Designing a minibinder against a Mycobacteriaceae tail terminator

A glutamate stands out on the strands at this site, a negative charge next to a hydrophobic patch of methionine and leucine. The target is the tail terminator from Mycobacteriaceae, possibly just one domain of it, and the binder is a 92-residue minibinder. All structures and outcomes here are predictions from modelled interfaces, not measurements.

Target sequence: MSRAAVLDLLRNDAELAALGTSTGWPPLVIVPNFEADQLPSKGAFVVVCWRHTDFEETVQENAERHIEIYFHVPVALSTDFGRIDNMIDRVDEIFAAVADSPAGVVGGDGYRLNYVGFEGRGPDVTDPGYKTICRQAAYMALSCKVIA

Starting binder: DDEEFEEYFEEFEENGDAEAIEKLVEEFFDDEDEDAEILLDLLNMYKYAVRRYERGGSRYAKAVKRLYKAIIRFLKKLLRRRRRRRRRRRRR

Structure prediction before any mutation:
């Protein structure tokens, strides 16, 4: 189901990594929500959440996933939402390029990711639990299992 | 032959006929061909997006459009490879 491909796309992007850090900050941390027990990070961090989505059973297994990505910057470091907006803009570019390649992105979990489309951004908020400024972005991903 | 390949491509290009691409793969590619696997995976996702779009899911319109273009782009690449091979053979 494309989880590895999504994480690899984000973790391997040097421009996103640069946007998520500044002089004196730790590197950007990108984790799935099921590994979020290591949060909050001392620097900026991104949490990738896969929502369960119903899809047509007769088409294929796990063909459609809805993704919510939460972008966090500790308020102690910055309250500038412009940084979060720049990170979301870069992620939109990374995902839009997935459909440019016929081969898509094949993750280590054996799924080929062929499409990730932007669905919307949430409001600028403060997360009191993590003590961060935060914004959510939503996407729809289409993938299929590579037959071995 | 190459003329039949082009007919299947045109059928998909004009009508979105996924069966044309399935027949193209069956007739022109060996089992386990990597290009065939890529094309069929793209086609599978395209068919899914079309089915959801037809059931009133307007949110799938962008996915349908992008996957259609990806398939067309890949087929054009494959056709260009076949035309280059055909030119080289005729020169001999």
């Amino acid at each position: 189901m494309s989880r590895a491909a999504v994480l690899d796309l984000l973790r391997n992007d040097a421009e996103l990594a640069a946007l998520g850090t500044s002089t004196g900050w730790p590197p950007l941390v990108i984790v799935p929500n099921f590994e979020a027990d290591q949060l909050p990070s001392k620097g900026a961090f991104v949490v990738v959440c896969w929502r369960h989505t119903d899809f047509e059973e007769t088409v294929q297994e796990n063909a459609e996933r809805h993704i919510e990505i939460y972008f966090h910057v500790p308020v102690a470091l910055s309250t500038d939402f412009g940084r979060i907006d720049n990170m979301i803009d870069r992620v939109d570019e990374i995902f839009a390029a997935v459909a440019d390649s016929p081969a898509g992105v094949v993750g280590g979990d054996g799924y080929r990711l062929n499409y990730v489309g932007f669905e919307g951004r949430g409001p600028d908020v403060t997360d009191p639990g993590y003590k961060t400024i935060c914004r959510q972005a939503a996407y729809m991903a289409l993938s299929c299992k590579v037959i071995a | 032959d190459d003329e039949e390949f082009e007919e299947y491509f045109e059928e998909f290009e004009e009508n979105g006929d996924a069966e044309a691409i399935e027949k193209l793969v069956e007739e022109f590619f060996d089992d386990e061909d990597e290009d065939a696997e890529i094309l069929l995976d793209l086609l599978n996702m395209y068919k899914y997006a079309v089915r959801r779009y037809e059931r009133g899911g307007s949110r799938y319109a962008k996915a349908v459009k992008r996957l259609y273009k990806a398939i067309i782009r890949f087929l054009k690449k494959l056709l260009r490879r076949r035309r280059r091979r055909r030119r080289r053979r005729r020169r001999r």

That glutamate is the target's Glu64, and the patch includes Met140 and Leu142. The binder approaches with helix 3, which holds positions 37 to 52 discussed below, and helix 4, which holds positions 59 to 80. Each trial starts from the best design so far and is compared with it.

Trial 1. Following the substitution of arginine 66 to valine, the complex is predicted to be more stable. The arginine lies against the target's Tyr115 and hydrogen bonds to the backbone of Ala96. Valine keeps only the ring contact, and the binder's Lys62 also loses its hydrogen bond to the target's Phe118 backbone. A compact hydrophobic group may suit Tyr115 better than a long, flexible, charged one. Val66 is carried forward.

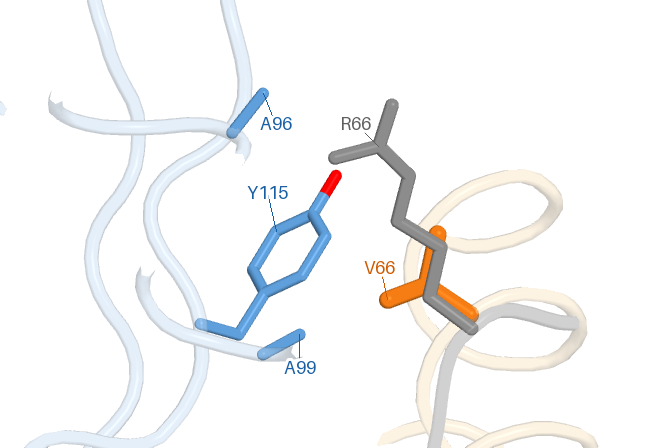
Arginine 66 to valine near Ala96, Ala99 and Tyr115, with the old side chain gray, the new one orange and target residues blue. Dashes in these pictures mark polar contacts in a single prediction; the text counts only contacts that most of the models share.

Trial 2. Relative to the best design so far, alanine 49 to histidine with arginine 59 to asparagine seems to strongly disfavor complex formation. The variant has no reliable modelled placement. Ala49 only grazes the target's Leu142, where histidine might be too bulky, and asparagine cannot reproduce Arg59's salt bridge to the target's Glu119. Either could be responsible, and neither is kept.

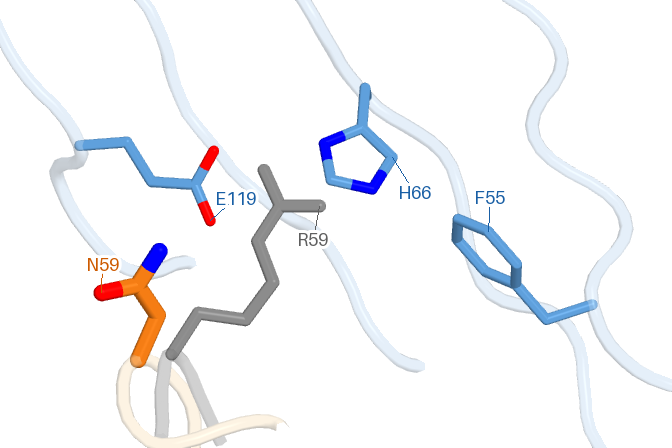
Arginine 59 to asparagine, overlaid on the earlier pose, with the target's Phe55, His66 and Glu119.

Trial 3. Changing tyrosine 48 to glutamate, arginine 52 to tryptophan and arginine 73 to alanine seems to hurt predicted binding badly. No dependable pose emerges. Beforehand, Tyr48 rests on the target's Glu56, Asn62 and Leu142 and hydrogen bonds to Glu64, Arg52 pairs with Glu64, and Arg73 reaches the Ala99 backbone. Removing a positive charge and adding a negative one beside Glu64 is a plausible cause. The set is dropped.

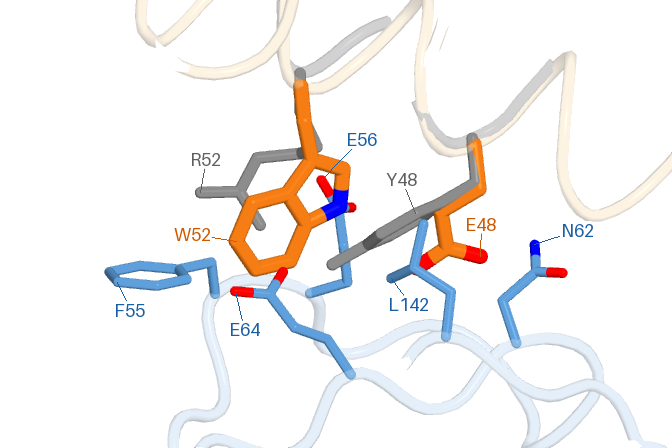
Tyrosine 48 to glutamate and arginine 52 to tryptophan, overlaid on the earlier pose, with the target's Phe55, Glu56, Asn62, Glu64 and Leu142.

Trial 4. With glutamate 37 to aspartate and methionine 45 to leucine, the modelled complex is more stable. Leucine covers the same target residues as methionine: Asn114, Leu142, Ser143 and Cys144. Glu37 brushes the target's Arg112, Val146 and Ile147, while aspartate brushes only Arg112. Leucine may fill its spot with less flexibility to lose, but the contacts don't explain the gain or say which substitution supplies it. Both are kept.

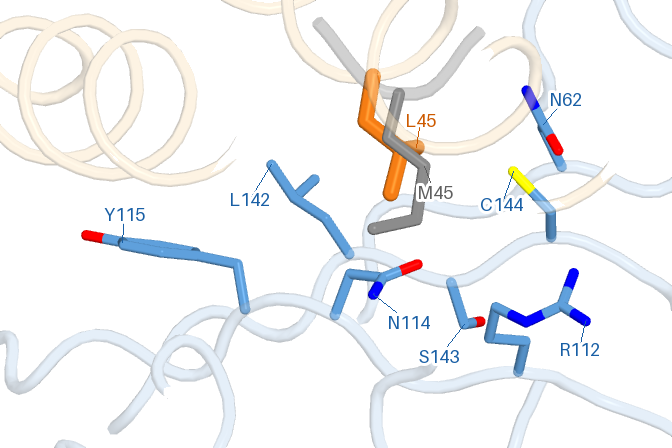
Methionine 45 to leucine among the target's Asn62, Arg112, Asn114, Tyr115, Leu142, Ser143 and Cys144.

Trial 5. Together, arginine 52 to methionine, tyrosine 60 to glutamate and leucine 67 to valine are predicted to strongly disfavor the complex. The binder cannot be placed with confidence. Arg52's salt bridges to the target's Asp54 and Glu64 become impossible, and an acid replaces the tyrosine that hydrogen bonds to Glu64 and leans on Met140. Charge repulsion is a reasonable suspect, though shortening Leu67 may contribute. None is retained.

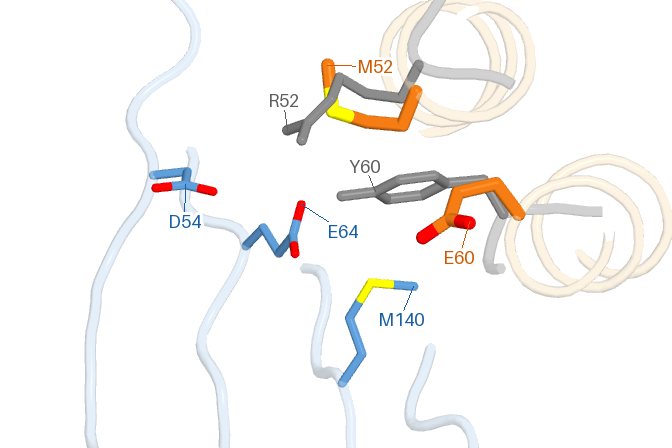
Tyrosine 60 to glutamate and arginine 52 to methionine, overlaid on the earlier pose, with the target's Asp54, Glu64 and Met140.

Trial 6. The arginine 73 to glutamate substitution seems to do essentially nothing to predicted binding. Arginine hydrogen bonds to the target's Ala99 backbone, whereas glutamate finds no lasting partner. The binder's Arg51 and Arg52 also lose their salt bridges to the target's Glu56 and Asp54, respectively, so these links look dispensable. Arg73 stays.

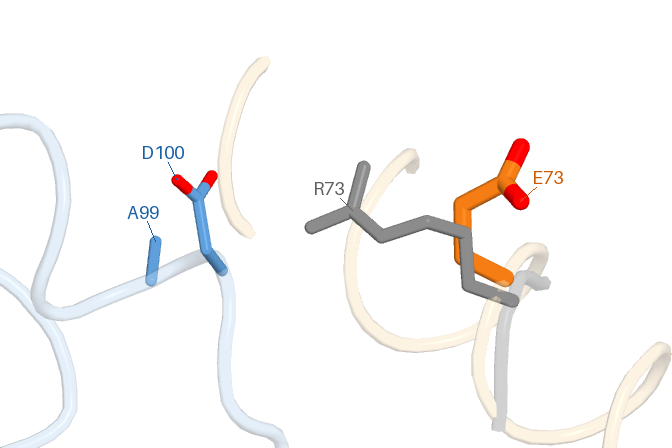
Arginine 73 to glutamate beside the target's Ala99 and Asp100.

Trial 7. After aspartate 41 to glycine, lysine 62 to arginine and lysine 77 to isoleucine, the computed complex is more stable. Glycine gives up Asp41's salt bridge to the target's Arg112 and most of its contact with Cys144. The binder's Asp37 takes over that bridge, and also settles against the target's Ile147 and hydrogen bonds to its backbone. Arg62 hydrogen bonds to the target's Phe118 backbone, which lysine only skims. Position 77 has no persistent contact either way. Removing the side chain at 41 may make room for Asp37, but no substitution is isolated. All three go forward.

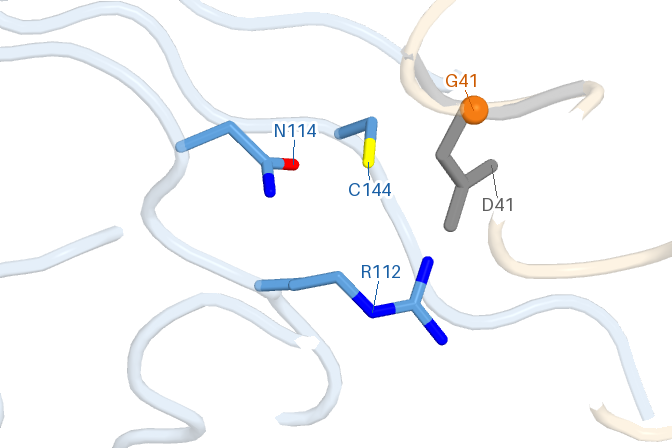
Aspartate 41 to glycine near the target's Arg112, Asn114 and Cys144.

Trial 8. Against the best design so far, leucine 67 to phenylalanine seems to disfavor complex formation in the model. Leucine sits lightly by the target's Asn114, Tyr115 and Leu142, and phenylalanine presses on them more fully. Meanwhile, the binder's Arg59 loses its hydrogen bond to the target's His66. The larger ring may nudge helix 4 out of position, a reminder that more contact need not mean a better fit. Leu67 stays.

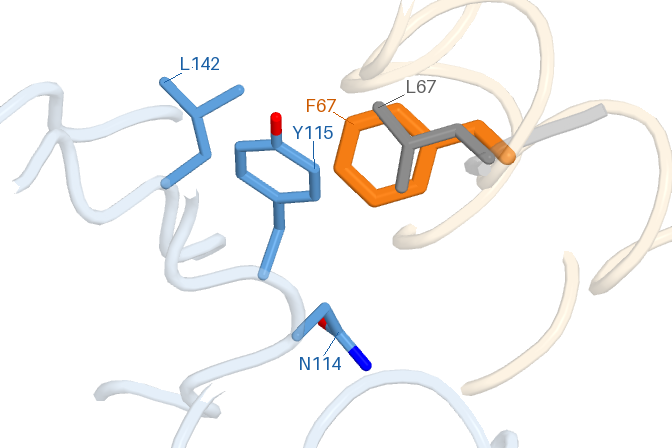
Leucine 67 to phenylalanine with the target's Asn114, Tyr115 and Leu142.

Trial 9. Arginine 73 to glutamate, now on the updated design, seems to make no real difference to predicted binding. The hydrogen bond to the target's Ala99 backbone again disappears, this time along with the one from the binder's Arg62 to the target's Phe118. Neither appears essential. The substitution is not adopted.

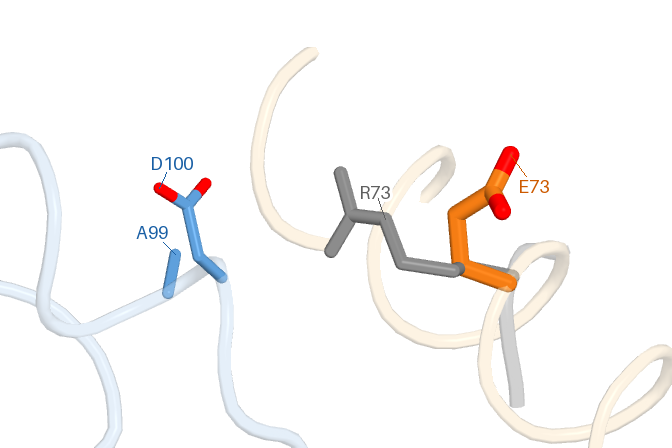
Arginine 73 to glutamate next to the target's Ala99 and Asp100.

Trial 10. Following arginine 52 to histidine, tyrosine 60 to arginine and leucine 67 to methionine, the complex is predicted to be much less stable. His52 loses the salt bridge to the target's Glu64. Arg60 bridges to Glu64 and Glu119 and still meets Met140, while Met67 contacts Asn114 and Tyr115. The binder's Tyr53 gains contacts with Glu64 and Met140, but Arg59 trades its links to the His66 and Glu119 side chains for the Glu119 backbone, and Leu45 leaves the target's Cys144. The new bonds apparently don't compensate for the disrupted arrangement, and the set is discarded.

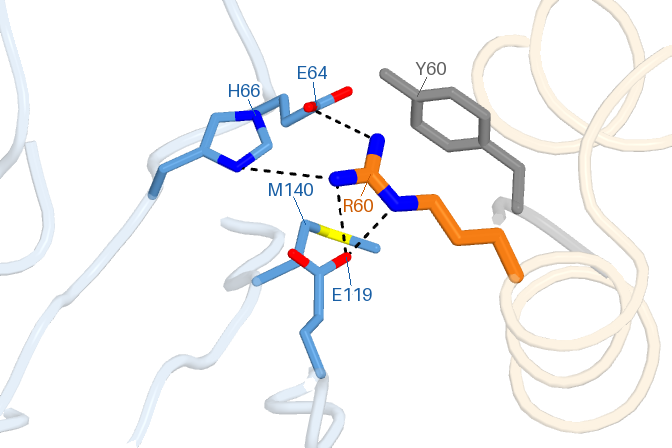
Tyrosine 60 to arginine with the target's Glu64, His66, Glu119 and Met140.

Trial 11. Tyrosine 48 to histidine with phenylalanine 74 to asparagine is expected to disfavor complex formation. Histidine preserves the hydrogen bond to the target's Glu64 but not the packing against Val59, Glu64 and Leu142. Asn74 stays on the target's Pro102 and adds a backbone hydrogen bond. The binder's Arg73 and Ile77 move onto that proline as Ile38 and Leu42 leave it, and Leu45 loses the target's Cys144. Weaker hydrophobic contact along helix 3 may be the cost. Neither substitution is kept.

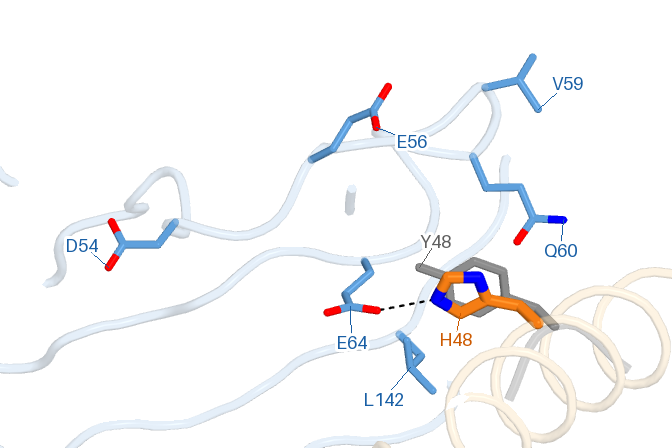
Tyrosine 48 to histidine with the target's Asp54, Glu56, Val59, Gln60, Glu64 and Leu142.

Trial 12. The arginine 80 to lysine substitution seems to leave predicted binding where it is. Neither side chain holds a contact with the target, and the charge is conserved, so there is little to change. Arg80 remains.

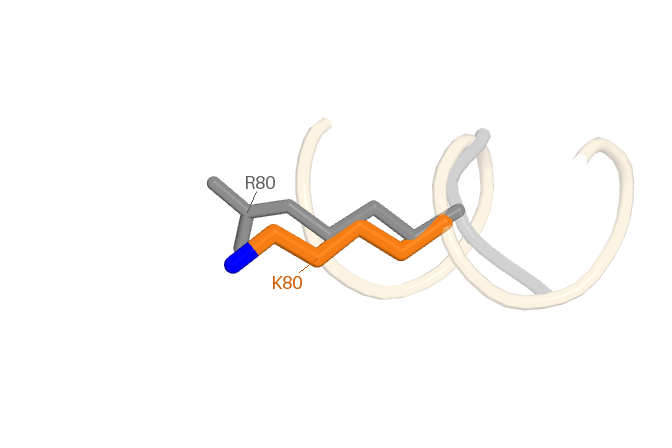
Arginine 80 to lysine, with no target residue close enough to draw.

Trial 13. With tyrosine 60 to phenylalanine, arginine 73 to lysine and phenylalanine 74 to tyrosine, the modelled complex is less stable. Phe60 keeps the target's Met140 but, lacking a hydroxyl, loses Glu64. Lys73 switches from the target's Ala99 backbone to that of Asp100, and both it and Tyr74 touch Pro102. The binder's Ile38, Arg59 and Arg62 lose their links to Pro102, His66 and Phe118, respectively. Since position 73 tolerates even charge reversal, the ring changes are likelier causes. The set is dropped.

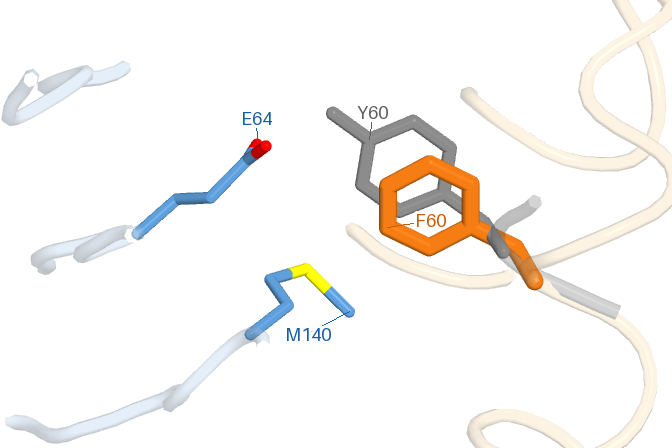
Tyrosine 60 to phenylalanine beside the target's Glu64 and Met140.

Trial 14. Combining tyrosine 60 to serine, alanine 63 to proline and arginine 73 to glutamate seems to disfavor the predicted complex. Serine loses the target's Glu64 and Met140, and the binder's Arg59 lets go of His66 and Glu119. Pro63 adds the target's Met140 to alanine's Tyr115 contact, but proline can distort a helix. Glu73 again has no partner and is neutral alone, which points toward the other two. None goes forward.

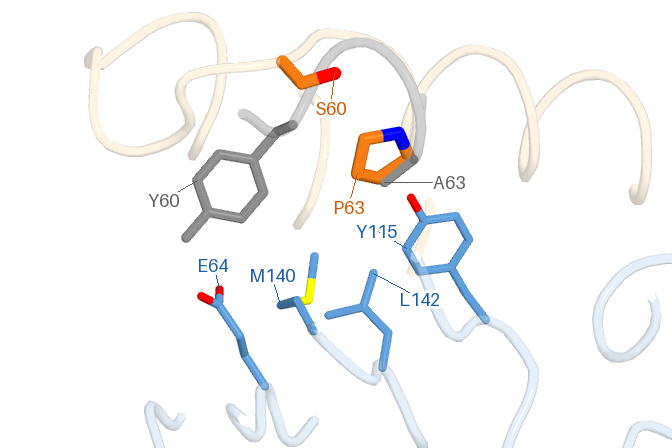
Alanine 63 to proline and tyrosine 60 to serine with the target's Glu64, Tyr115, Met140 and Leu142.

Trial 15. Leucine 45 to isoleucine plus tyrosine 60 to histidine seems to hurt computed binding. Isoleucine keeps leucine's target contacts except Asn62. Histidine still hydrogen bonds to the target's Glu64 and touches Met140, but no longer lies against the glutamate. The binder's Arg59 gains packing with the target's His66, Glu119 and Met140, while Arg62 loses its Phe118 bond. Either replacement may fit less snugly, and neither is kept.

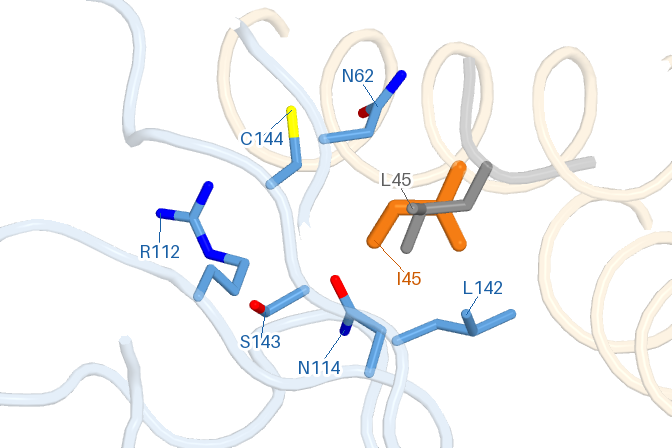
Leucine 45 to isoleucine among the target's Asn62, Arg112, Asn114, Leu142, Ser143 and Cys144.

Trial 16. Following arginine 59 to lysine, the complex is predicted to be about equally stable. Arginine hydrogen bonds to the target's His66 and pairs with Glu119, whereas lysine only hovers near those residues, Glu64 and Met140. The binder's Arg62 also loses its Phe118 bond. A positive charge near this acidic area may be enough without exact pairing. Arg59 stays.

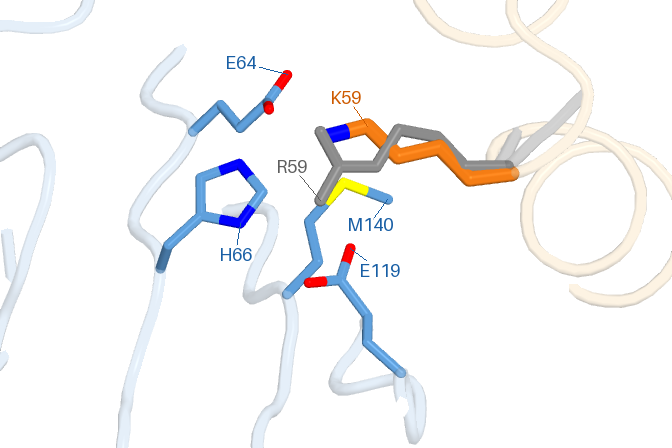
Arginine 59 to lysine with the target's Glu64, His66, Glu119 and Met140.

Trial 17. Leucine 45 to lysine with arginine 62 to tryptophan is expected to strongly disfavor complex formation. The model gives no trustworthy pose. Leu45 nestles among the target's Asn62, Asn114, Leu142, Ser143 and Cys144, where burying a charge would probably be costly. Arg62's bond to Phe118 looks expendable, though tryptophan's bulk could also interfere. Both are discarded.

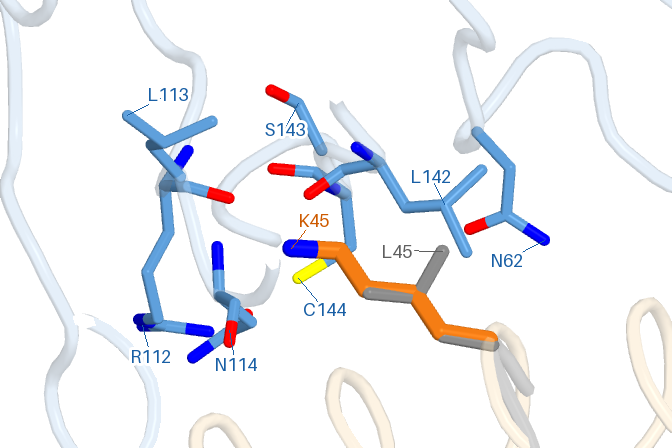
Leucine 45 to lysine, overlaid on the earlier pose, with the target's Asn62, Arg112, Leu113, Asn114, Leu142, Ser143 and Cys144.

Trial 18. Changing arginine 52 to glutamine, alanine 63 to threonine and leucine 67 to glutamate seems to do major harm to predicted binding. The binder's placement becomes uncertain. Glutamine cannot form Arg52's salt bridge to the target's Glu64, threonine may crowd Tyr115, and glutamate brings a charge toward Tyr115 and Leu142. These effects can't be separated, and the set is dropped.

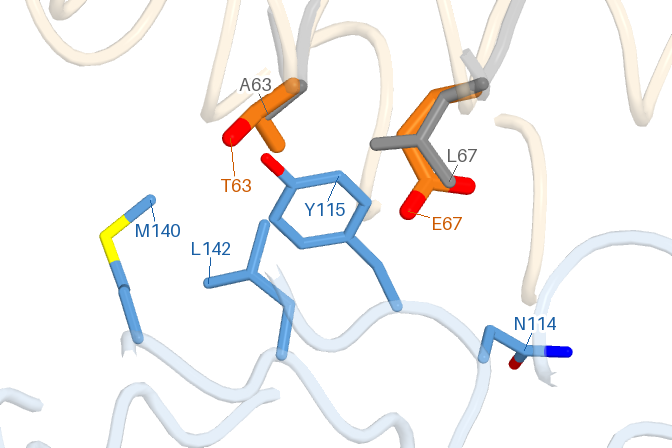
Alanine 63 to threonine and leucine 67 to glutamate, overlaid on the earlier pose, with the target's Asn114, Tyr115, Met140 and Leu142.

Trial 19. After tyrosine 48 to serine and arginine 51 to histidine, the modelled complex is far less stable. Serine merely grazes the target's Asn62, giving up the tyrosine's hold on Val59, Glu64 and Leu142. His51 loses just a faint contact with Val59, and the binder's Arg62 loses its Phe118 bond. The missing tyrosine is the likelier explanation. Neither substitution is kept.

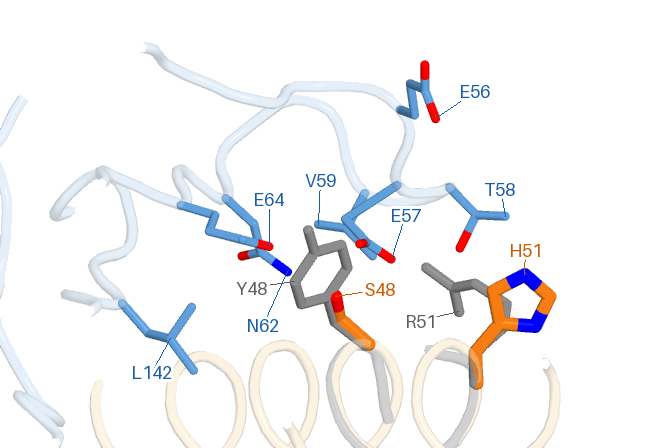
Tyrosine 48 to serine and arginine 51 to histidine with the target's Glu56, Glu57, Thr58, Val59, Asn62, Glu64 and Leu142.

The best design overall comes from trial 7 and carries Asp37, Gly41, Leu45, Arg62, Val66 and Ile77. It is predicted to bind far better than the starting design, with a confidently modelled interface.

Final binder: DDEEFEEYFEEFEENGDAEAIEKLVEEFFDDEDEDADILLGLLNLYKYAVRRYERGGSRYARAVKVLYKAIIRFLKILLRRRRRRRRRRRRR

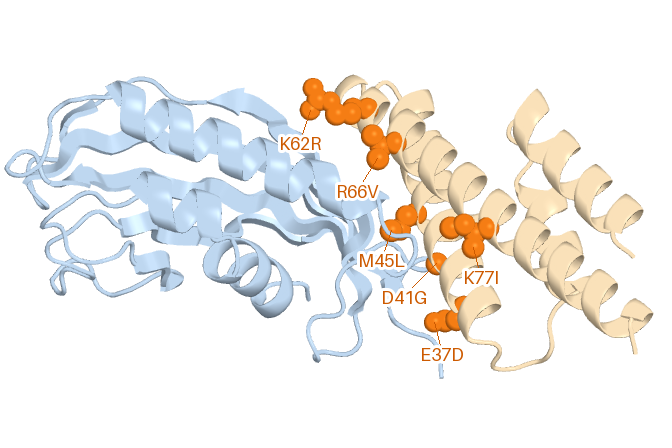
The final complex, with the target pale blue, the binder pale orange and side chains that differ from the start as orange spheres.

The predictions favor a binder that surrounds the target's Glu64 with tyrosines at 48 and 60 and an arginine at 52. The tyrosines combine hydrogen bonding with ring contact on Leu142 and Met140, respectively. Every variant replacing one of these three fares worse, though always alongside other substitutions.

They also favor modest hydrophobic side chains on the binder: leucine at 45 against the target's Leu142 to Cys144, Ala63 and Val66 against Tyr115, and Leu67 nearby. The binder's Ile38, Leu42 and Phe74 cover the target's Pro102. Around the edge, the favored design has Asp37 pairing with the target's Arg112, glycine at 41, and a positive residue at 59 near Glu119. Positions 73 and 80 tolerate the substitutions tried alone there.

The predictions argue against phenylalanine at 67 and, less directly, against acids facing Glu64, charges at 45 or 67, and shrinking either tyrosine.